Mutations in an antibody Fv directed at a Streptomyces carrier domain-containing protein

Target, a carrier domain-containing protein from Streptomyces: MTTATVNIEDLRALIAGALETEPDEVTDTAHFTDELEIDSLMLLEISTRIENAYGIPVDDVVISGVQTLAELHTFLTSRLGGEQSA

Starting antibody Fv: VH: QVQLQESGPGLVKPSETLSVTCTVSGGSSSSSYYFLGWIRQPPGKGLEWIGSIASSGYIRYNPSLKSRVTISVDTSKNQFSLKLSSVTAADTAVYYCARSDLRVNDDDDSASLVPFAHWGQGTLVTVSS VL: DIQMTQSPSTLSASVGDSVTITCRASQSVSNFLAWYQQKPGKAPKLLIYKASNLESGVPSRFSGSGSGTEFTLTISSLQPDDFATYYCQQYLYIPLTFGQGTKLEIK

In silico complex, binder last:
């Protein structure tokens, strides 16, 4: 079964844009708070852009507690995959 | 197919409140994530986003209109409404409702939400004495 | 706010021509850009989403390209049905913003 995914490079660019940095600085495993210095206000900004792009509520992303691009990608893909199969 | 239909008074006096309702019908939802939005277009001019309500109930407004605009939903009637207070002639426009849809790219199965995949036909609201 | 600037504002062309409409964002919107067609008295119709993906039912002579701040809509081999106004729209940032429009007129 083909399950809808999130393009990880789109997600990388979204995060890098919010940080005003280059996409290659947002590695798959870079820790949002510890390495990228993403504070709660910036996480809210990123989550807002995610809701615009994918429809996933800001609160869901914030509550998920993800700390890396890879974790975020997995979280979003799971949410969209559940919607497609449901 | 999803269908949207606007209804409203057509004519509103200055300083009063403009009210438009959108009825959403047809189509099965394949995603619980969507937006319903309001867009307006003054005659002969471009498109301006007014605001949107997410399926979660979260509402976003255009900052330029935020002090005067209210969006609400009545899920029992499949309707959502726009109210714009203290109107002037500048608020004369065709008012459109629109709905997002989830799109999956056939090339790589990636998904994205397109905010205005489905549009109503629009209803003109004129602000005049 | 992200300003979306289209060029040209008006474009005259003949049936059979190929035309390109440009949309520039004031800052990067990645690939979260849509193109709409609008005919007089009608609602806009989605043509392209995510910069380059063709909406179902839209003729293949329409194509979109670009990312970041620069985007193009190309219509090859224009047909009479293609004479309309075209809008780009970014959907990464709030407020959602549209270009001012490009009117494609028959020469």
């Amino acid at each position: 079964m083909t399950t809808a995914t999130v393009n990880i490079e789109d997600l990388r660019a979204l995060i890098a844009g919010a940080l005003e940095t280059e996409p290659d600085e947002v590695t798959d495993t870079a820790h949002f708070t510890d390495e990228l210095e993403i504070d709660s206000l910036m996480l809210l900004e990123i989550s807002t852009r995610i809701e615009n792009a994918y429809g996933i509520p800001v609160d869901d992303v914030v509550i998920s507690g993800v700390q890396t691009l890879a974790e975020l990608h997995t979280f979003l893909t799971s949410r969209l995959g559940g919607e497609q199969s449901a | 197919q999803v269908q949207l239909q606007e209804s409203g008074p057509g004519l509103v006096k200055p300083s009063e409140t403009l009210s438009v309702t959108c009825t959403v019908s047809g189509g099965s939802s394949s995603s619980s994530y969507y937006f319903l939005g309001w867009i307006r277009q003054p005659p002969g001019k471009g498109l301006e986003w007014i605001g949107s309500i997410a399926s979660s109930g979260y509402i976003r407004y255009n900052p330029s209109l935020k002090s005067r605009v209210t969006i609400s939903v009545d899920t029992s009637k499949n309707q959502f409404s726009l109210k714009l207070s203290s109107v002037t002639a500048a608020d004369t426009a065709v008012y459109y409702c629109a709905r997002s849809d989830l799109r999956v790219n056939d090339d790589d199965d990636s998904a994205s939400l397109v905010p205005f995949a489905h549009w109503g036909q629009g209803t003109l609201v004129t602000v005049s004495s | 706010d992200i300003q979306m600037t289209q060029s040209p504002s008006t474009l005259s062309a003949s049936v059979g021509d190929s035309v390109t409409i440009t949309c520039r964002a004031s800052q990067s919107v990645s690939n979260f850009l849509a193109w709409y067609q609008q005919k007089p008295g009608k609602a806009p119709k989605l043509l392209i989403y995510k910069a380059s993906n063709l909406e179902s039912g839209v003729p293949s002579r329409f194509s979109g390209s670009g990312s970041g701040t620069e985007f193009t809509l190309t219509i090859s081999s224009l047909q009479p049905d293609d004479f309309a106004t075209y809008y780009c729209q970014q959907y990464l940032y709030i407020p959602l913003t549209f270009g001012q429009g490009t009117k494609l007129e028959i020469k």

Binder residues are labelled HC (heavy chain) or LC (light chain), and residues without either label belong to the target. Numbering is sequential along each chain. All structures and outcomes were computed, so each verdict reflects a predicted interface and not a measured affinity.

The site comprised the target's N-terminal loop (T3 to N7), helical surfaces around D10, R49 to Y54 and R79 to Q84, and the G55 to P57 loop with the residues just beyond it. In the starting model, CDR-H3 paired its backbone with those of T5 and A53, while HC Y33 lay against the G55 loop, R79 and E83. The light chain met D10, L14, R49, N52 and A53. Each design was made from the best one so far, called the baseline, and compared with it.

1. HC S30->K lengthened a CDR-H1 serine that only grazed target E83 and Q84. Predicted affinity was essentially flat, and the baseline was kept. The lysine merely brushed E83; elsewhere, HC S56 gained a hydrogen bond to E51 and LC Y93 lost one to R49. The added charge formed no salt bridge, probably because it sat too far out on the rim.

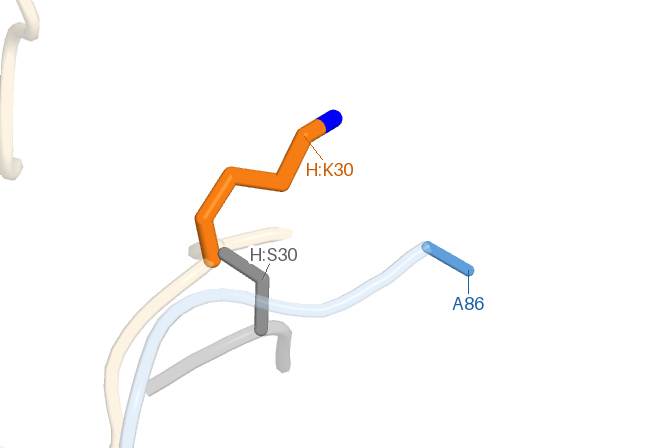
HC S30->K near target A86, with the old side chain in gray, the new one in orange and the target in blue. In every panel, a dashed line is a polar contact in that particular model; the text counts only contacts that most of the models share.

2. HC S56->V and LC N31->D altered a CDR-H2 serine resting on P57 and a CDR-L1 asparagine hydrogen-bonded to D10. With both mutations, the complex was predicted to form far less readily, and neither was kept. No reliable pose was obtained. An aspartate facing D10 may have been repelled, and valine may have fitted poorly beside P57, but the effects could not be separated.

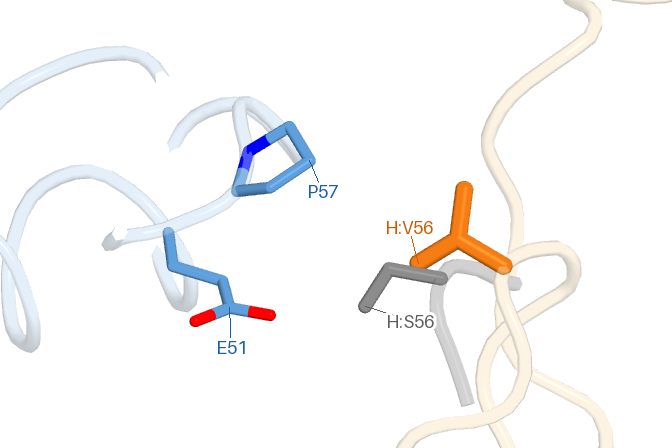
HC S56->V with target E51 and P57.

3. HC L113->F enlarged a CDR-H3 leucine that lay against Y54 and shared a backbone hydrogen bond with A53. In this variant, modelled recognition of the target was far poorer than in the baseline, which stayed in place. The binder could not be placed with confidence. A rigid aromatic ring was plausibly too bulky where the two backbones approached closely.

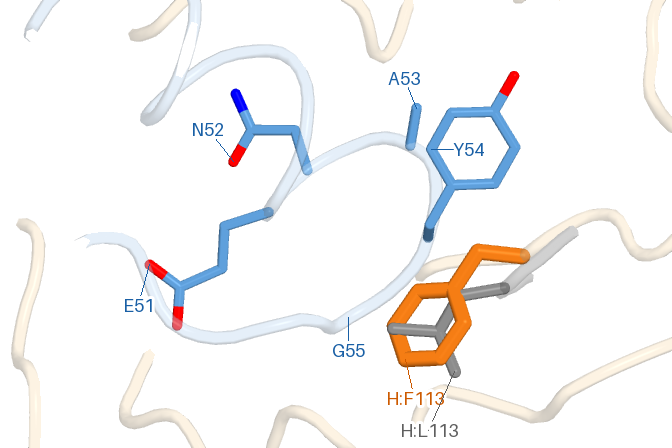
HC L113->F with target residues E51 to G55.

4. LC S30->A changed a CDR-L1 serine in marginal contact with A13, and LC I94->D changed a CDR-L3 isoleucine packed against N52. The predicted consequence for complex formation was a gain, and this design became the baseline. LC A30 remained marginal, whereas LC D94 hydrogen-bonded to N52. HC F35 shifted from E51 to N52, HC S56 bonded to E51 and HC L113 met A53, while LC L92 lost contacts with R49 and N52. A carboxylate likely suited the N52 amide better than a hydrocarbon did, although this design alone could not assign the credit.

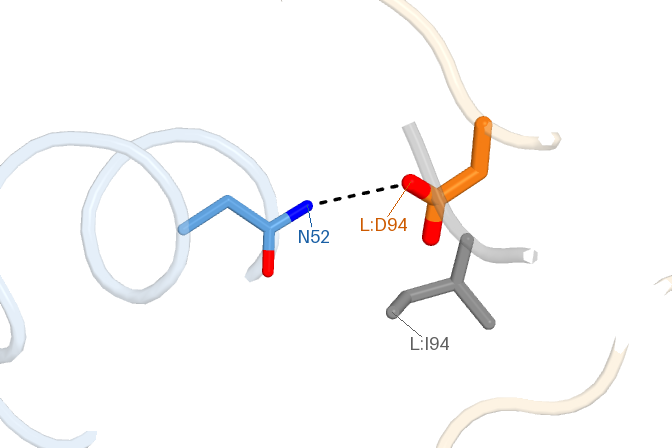
LC I94->D with target N52.

5. HC L113->S shortened the leucine that now rested on both A53 and Y54 and bonded to the A53 backbone. The binder carrying it roughly matched the baseline in predicted binding and was not carried forward. Serine preserved the backbone bond and the Y54 contact. Packing was gained at E51, P57 and R79, while the HC S56 bond to E51 and the HC D108 and HC S110 contacts with N7 disappeared. Together with design 3, this suggested that the position served mainly through its backbone and tolerated shrinking better than enlargement.

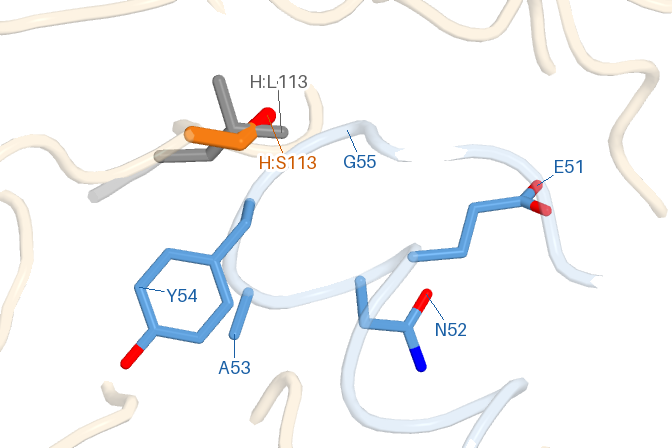
HC L113->S with target residues E51 to G55.

6. HC D108->L replaced a CDR-H3 aspartate that hydrogen-bonded to N7. Predicted affinity went down, and the aspartate was retained. Leucine lost the bond and only skimmed T3. Because that bond had also vanished in design 5 without a net cost, its loss was an incomplete explanation. A hydrophobic side chain with little to pack against may also have been unfavorable in this polar loop.

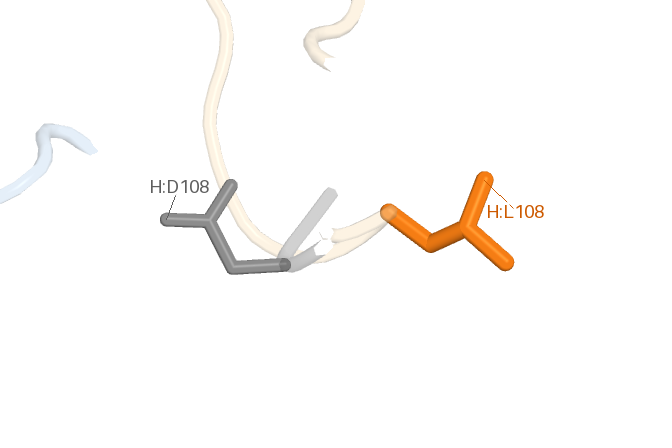
HC D108->L, with the old binder laid onto the new pose and no target residue close enough to draw.

7. HC R60->D reversed the charge of a CDR-H2 arginine that touched and hydrogen-bonded to N52, and HC A111->S added a hydroxyl to a CDR-H3 residue paired with the T5 backbone. Given these mutations, the complex was expected to form much less readily, so the baseline stood. The model gave no dependable pose. Removing a partner of N52, adding negative charge near E51 or disturbing the T5 pairing could each have contributed.

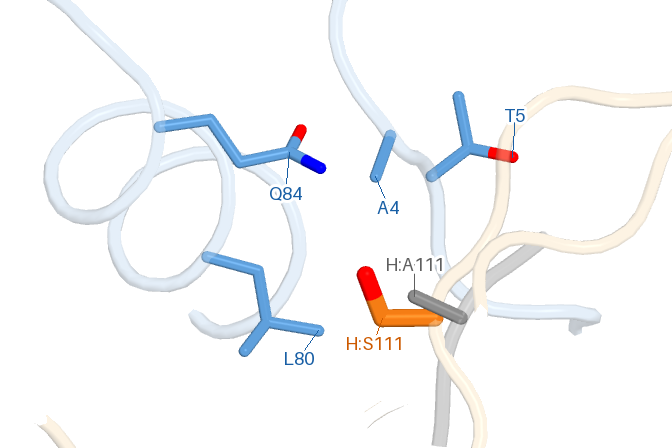
HC A111->S, with the variant laid onto the earlier design's pose, beside target A4, T5, L80 and Q84.

8. HC A111->S was combined with HC S112->P, changing the alanine paired with T5 and the adjacent serine that lay against Y54. Computed recognition in this variant was far poorer than in the baseline, and it was set aside. The pose shifted: HC S111 bonded to the A53 backbone in place of T5 and touched Y54, while HC P112 met Y54 and L80. HC Y33 gained a bond to E51 but lost contacts with I56, R79 and E83. Proline restricts the backbone and may have reshaped the loop. HC A111->S, shared with design 7, was also suspect but was never tested alone.

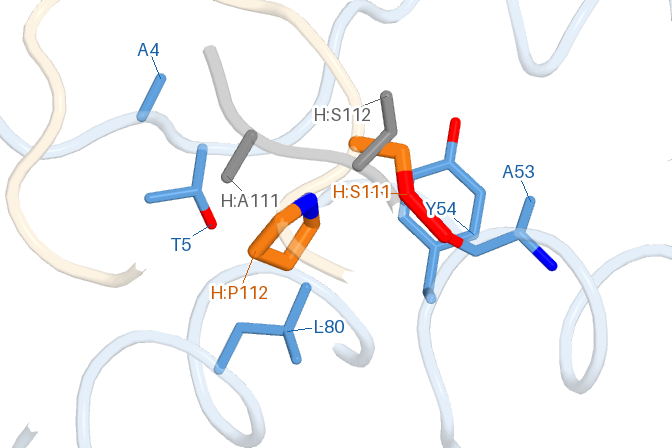
HC A111->S and HC S112->P with target A4, T5, A53, Y54 and L80.

9. HC S112->T added a methyl group to the serine resting on Y54. The modelled effect on complex formation was a gain, and the mutation joined the baseline. Threonine hydrogen-bonded to the A53 backbone. HC V104 now packed against A4, HC L113 against G55 and LC F32 against Y54, although HC F35 left N52 and HC S56 lost its contacts with E51 and P57. The branched side chain may have steadied the loop and oriented its hydroxyl toward the end of the target helix.

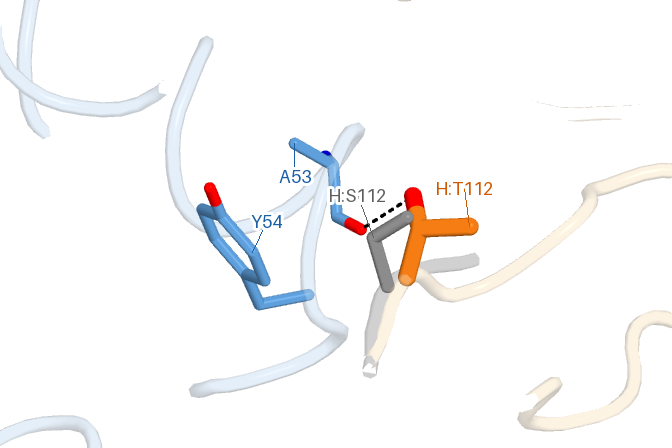
HC S112->T with target A53 and Y54.

10. LC N31->S shortened the asparagine hydrogen-bonded to D10. This binder performed about as well as the baseline in predicted binding, and the asparagine stayed. Serine scarcely reached D10, so the bond appeared dispensable, perhaps because LC K50 could engage the same carboxylate through a salt bridge.

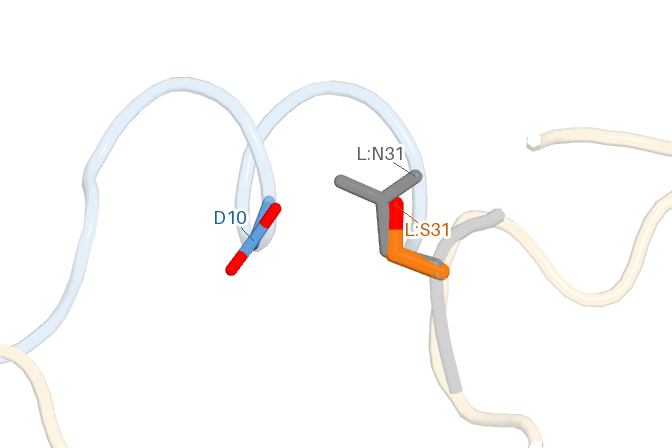
LC N31->S with target D10.

11. HC A54->K placed a long, positively charged side chain at a CDR-H2 position that had only grazed E51. Predicted affinity went up, making this design the baseline. Lysine lay along E51 and hydrogen-bonded to N52, while HC R60 gave up its own bond to N52. HC F35 regained contact with N52, and HC S55 formed bonds to E51 and the G55 backbone. Lysine probably spanned a gap that alanine had left open, with a charge suited to the acidic E51, although no salt bridge was seen.

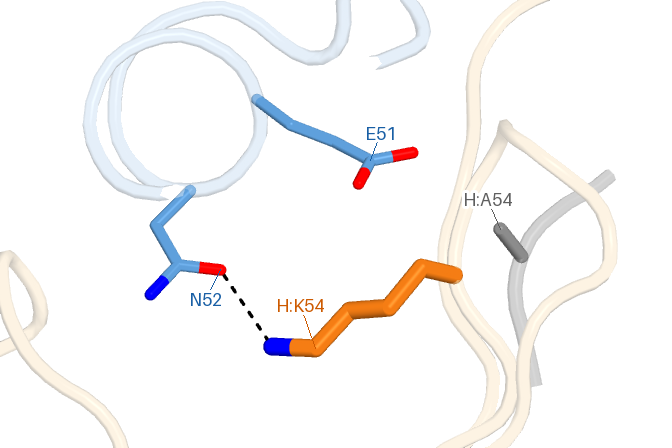
HC A54->K with target E51 and N52.

12. LC A30->N replaced an alanine that by now sat against A13. With this mutation, the complex was predicted to form about as readily, and the baseline was unchanged. Asparagine made the same contact and added no hydrogen bond, consistent with a permissive position at the edge of the site.

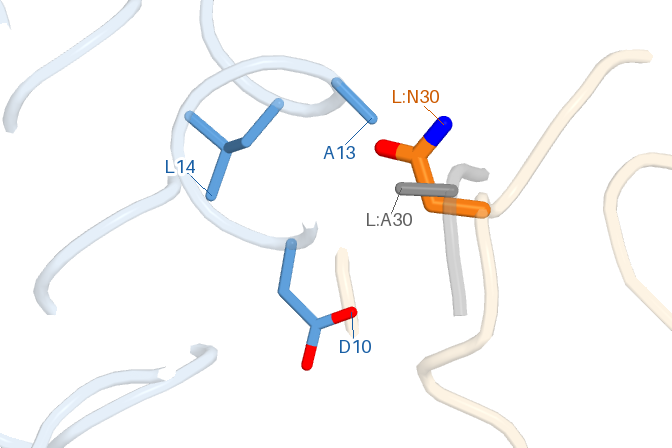
LC A30->N with target D10, A13 and L14.

13. HC S55->T altered a CDR-H2 serine that bonded to E51 through its backbone and to the G55 backbone through its hydroxyl. Modelled recognition in the variant was about equal to that of the baseline, so serine was kept. Threonine preserved the G55 bond but not the one to E51. The hydroxyl common to both residues may have been the more useful feature.

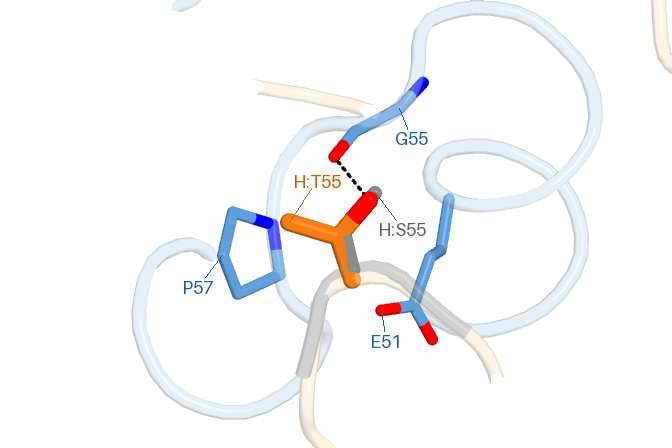
HC S55->T with target E51, G55 and P57.

14. LC N31->T put a branched hydroxyl side chain in place of the asparagine bonded to D10. It made no clear difference to predicted complex formation and was not adopted. Threonine both bonded to D10 and packed against it. As in design 10, the closeness of this contact seemed to matter little among neutral polar residues.

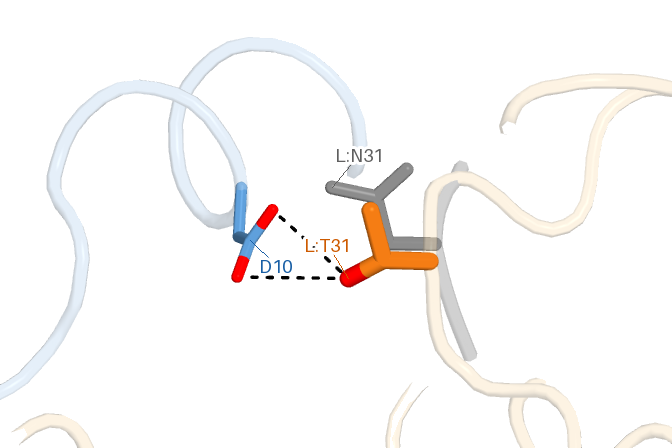
LC N31->T with target D10.

15. LC D94->I restored the starting isoleucine where aspartate had hydrogen-bonded to N52. The resulting binder fell far short of the baseline in predicted binding, and aspartate was retained. Isoleucine touched N52 but could not bond to it. LC Y93 gained a bond to R49, but HC S55 lost its bonds to E51 and G55, and HC S56 lost its backbone bond to E51. This reversion isolated one mutation of design 4, albeit in a later background, and suggested that the bond to N52 also helped seat CDR-H2.

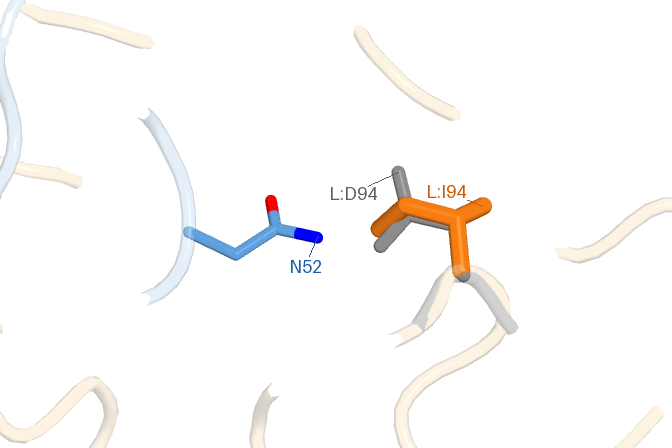
LC D94->I with target N52.

16. LC Y91->D replaced a CDR-L3 tyrosine in only light contact with N52 and A53. After this mutation, the complex was expected to form less readily, and the baseline stood. Aspartate just brushed N52, and the same CDR-H2 bonds were lost as in design 15. Direct contacts explained little here. The ring may have supported neighboring loops, or the new charge may have been unfavorable near E51.

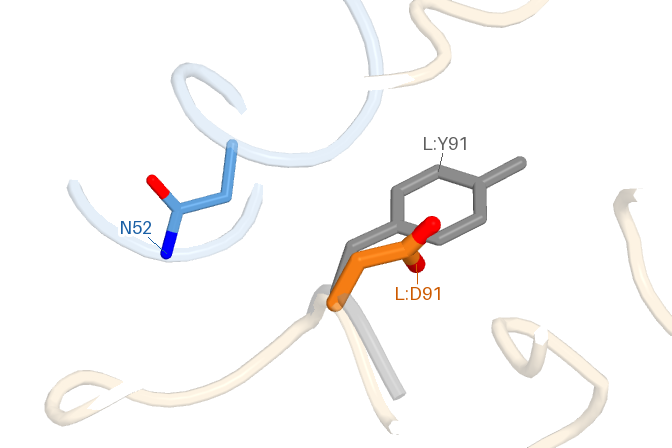
LC Y91->D with target N52.

17. HC S55->V and HC T112->Y changed the serine bonded to E51 and G55 and the threonine bonded to the A53 backbone. Predicted recognition in this variant was far poorer than in the baseline, and neither mutation was kept. Valine packed against E51, G55 and P57 without hydrogen bonds, while tyrosine exchanged the A53 bond for one to D10 and rested on Y54. HC F35 lost contact with E51 and N52, and LC F32 with Y54. The new contacts apparently did not replace the short hydroxyl bonds to the target backbone, although neither mutation could be blamed individually.

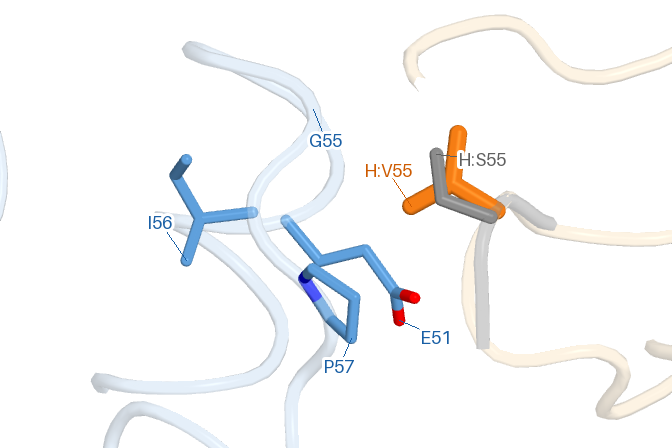
HC S55->V with target E51, G55, I56 and P57.

The best design overall was design 11, which carried HC A54->K, HC S112->T, LC S30->A and LC I94->D. It was predicted to bind far better than the starting Fv, and its interface was modelled with confidence.

Final sequence: VH: QVQLQESGPGLVKPSETLSVTCTVSGGSSSSSYYFLGWIRQPPGKGLEWIGSIKSSGYIRYNPSLKSRVTISVDTSKNQFSLKLSSVTAADTAVYYCARSDLRVNDDDDSATLVPFAHWGQGTLVTVSS VL: DIQMTQSPSTLSASVGDSVTITCRASQSVANFLAWYQQKPGKAPKLLIYKASNLESGVPSRFSGSGSGTEFTLTISSLQPDDFATYYCQQYLYDPLTFGQGTKLEIK

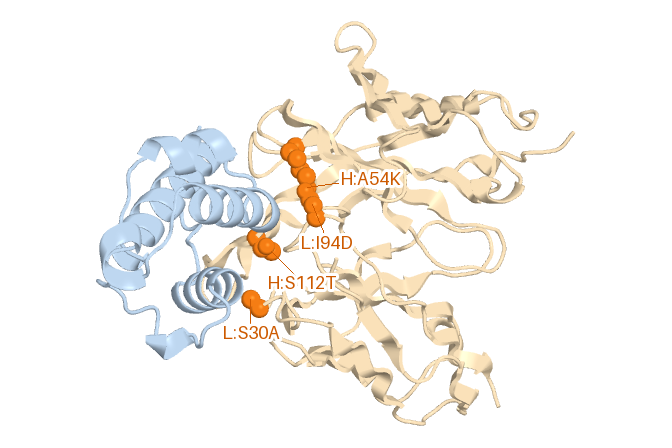
The whole final complex, with the target in pale blue, the binder in pale orange and the side chains that differ from the start as orange spheres.

The predictions favored a binder that surrounded target E51 to G55 with well-placed polar groups. The best-supported choices were aspartate at LC 94 and lysine at HC 54, both bonded to N52, and threonine at HC 112, bonded to the A53 backbone. A small hydroxyl residue at HC 55 suited the G55 backbone. Aromatic residues framed these bonds, with HC Y33 on the G55 to P57 loop and E83, HC F35 on E51 and N52, and LC F32 on L14, A53 and Y54, though none was tested by mutation. HC D109 and HC A111 paired with the T5 backbone, and LC K50 supplied a positive charge opposite D10. The rim was more permissive, accepting serine or lysine at HC 30, alanine or asparagine at LC 30, and small neutral polar residues at LC 31.

The predictions disfavored hydrophobic replacements for LC D94 and HC D108, aspartate in place of LC Y91, and phenylalanine at HC 113, where leucine or serine served. Other warnings came only from paired mutations and were less certain: aspartate at LC 31 or HC 60, valine at HC 55 or HC 56, serine at HC 111, and proline or tyrosine at HC 112. Overall, the models preferred hydrogen bonds to N52 and the nearby target backbone over added hydrophobic bulk.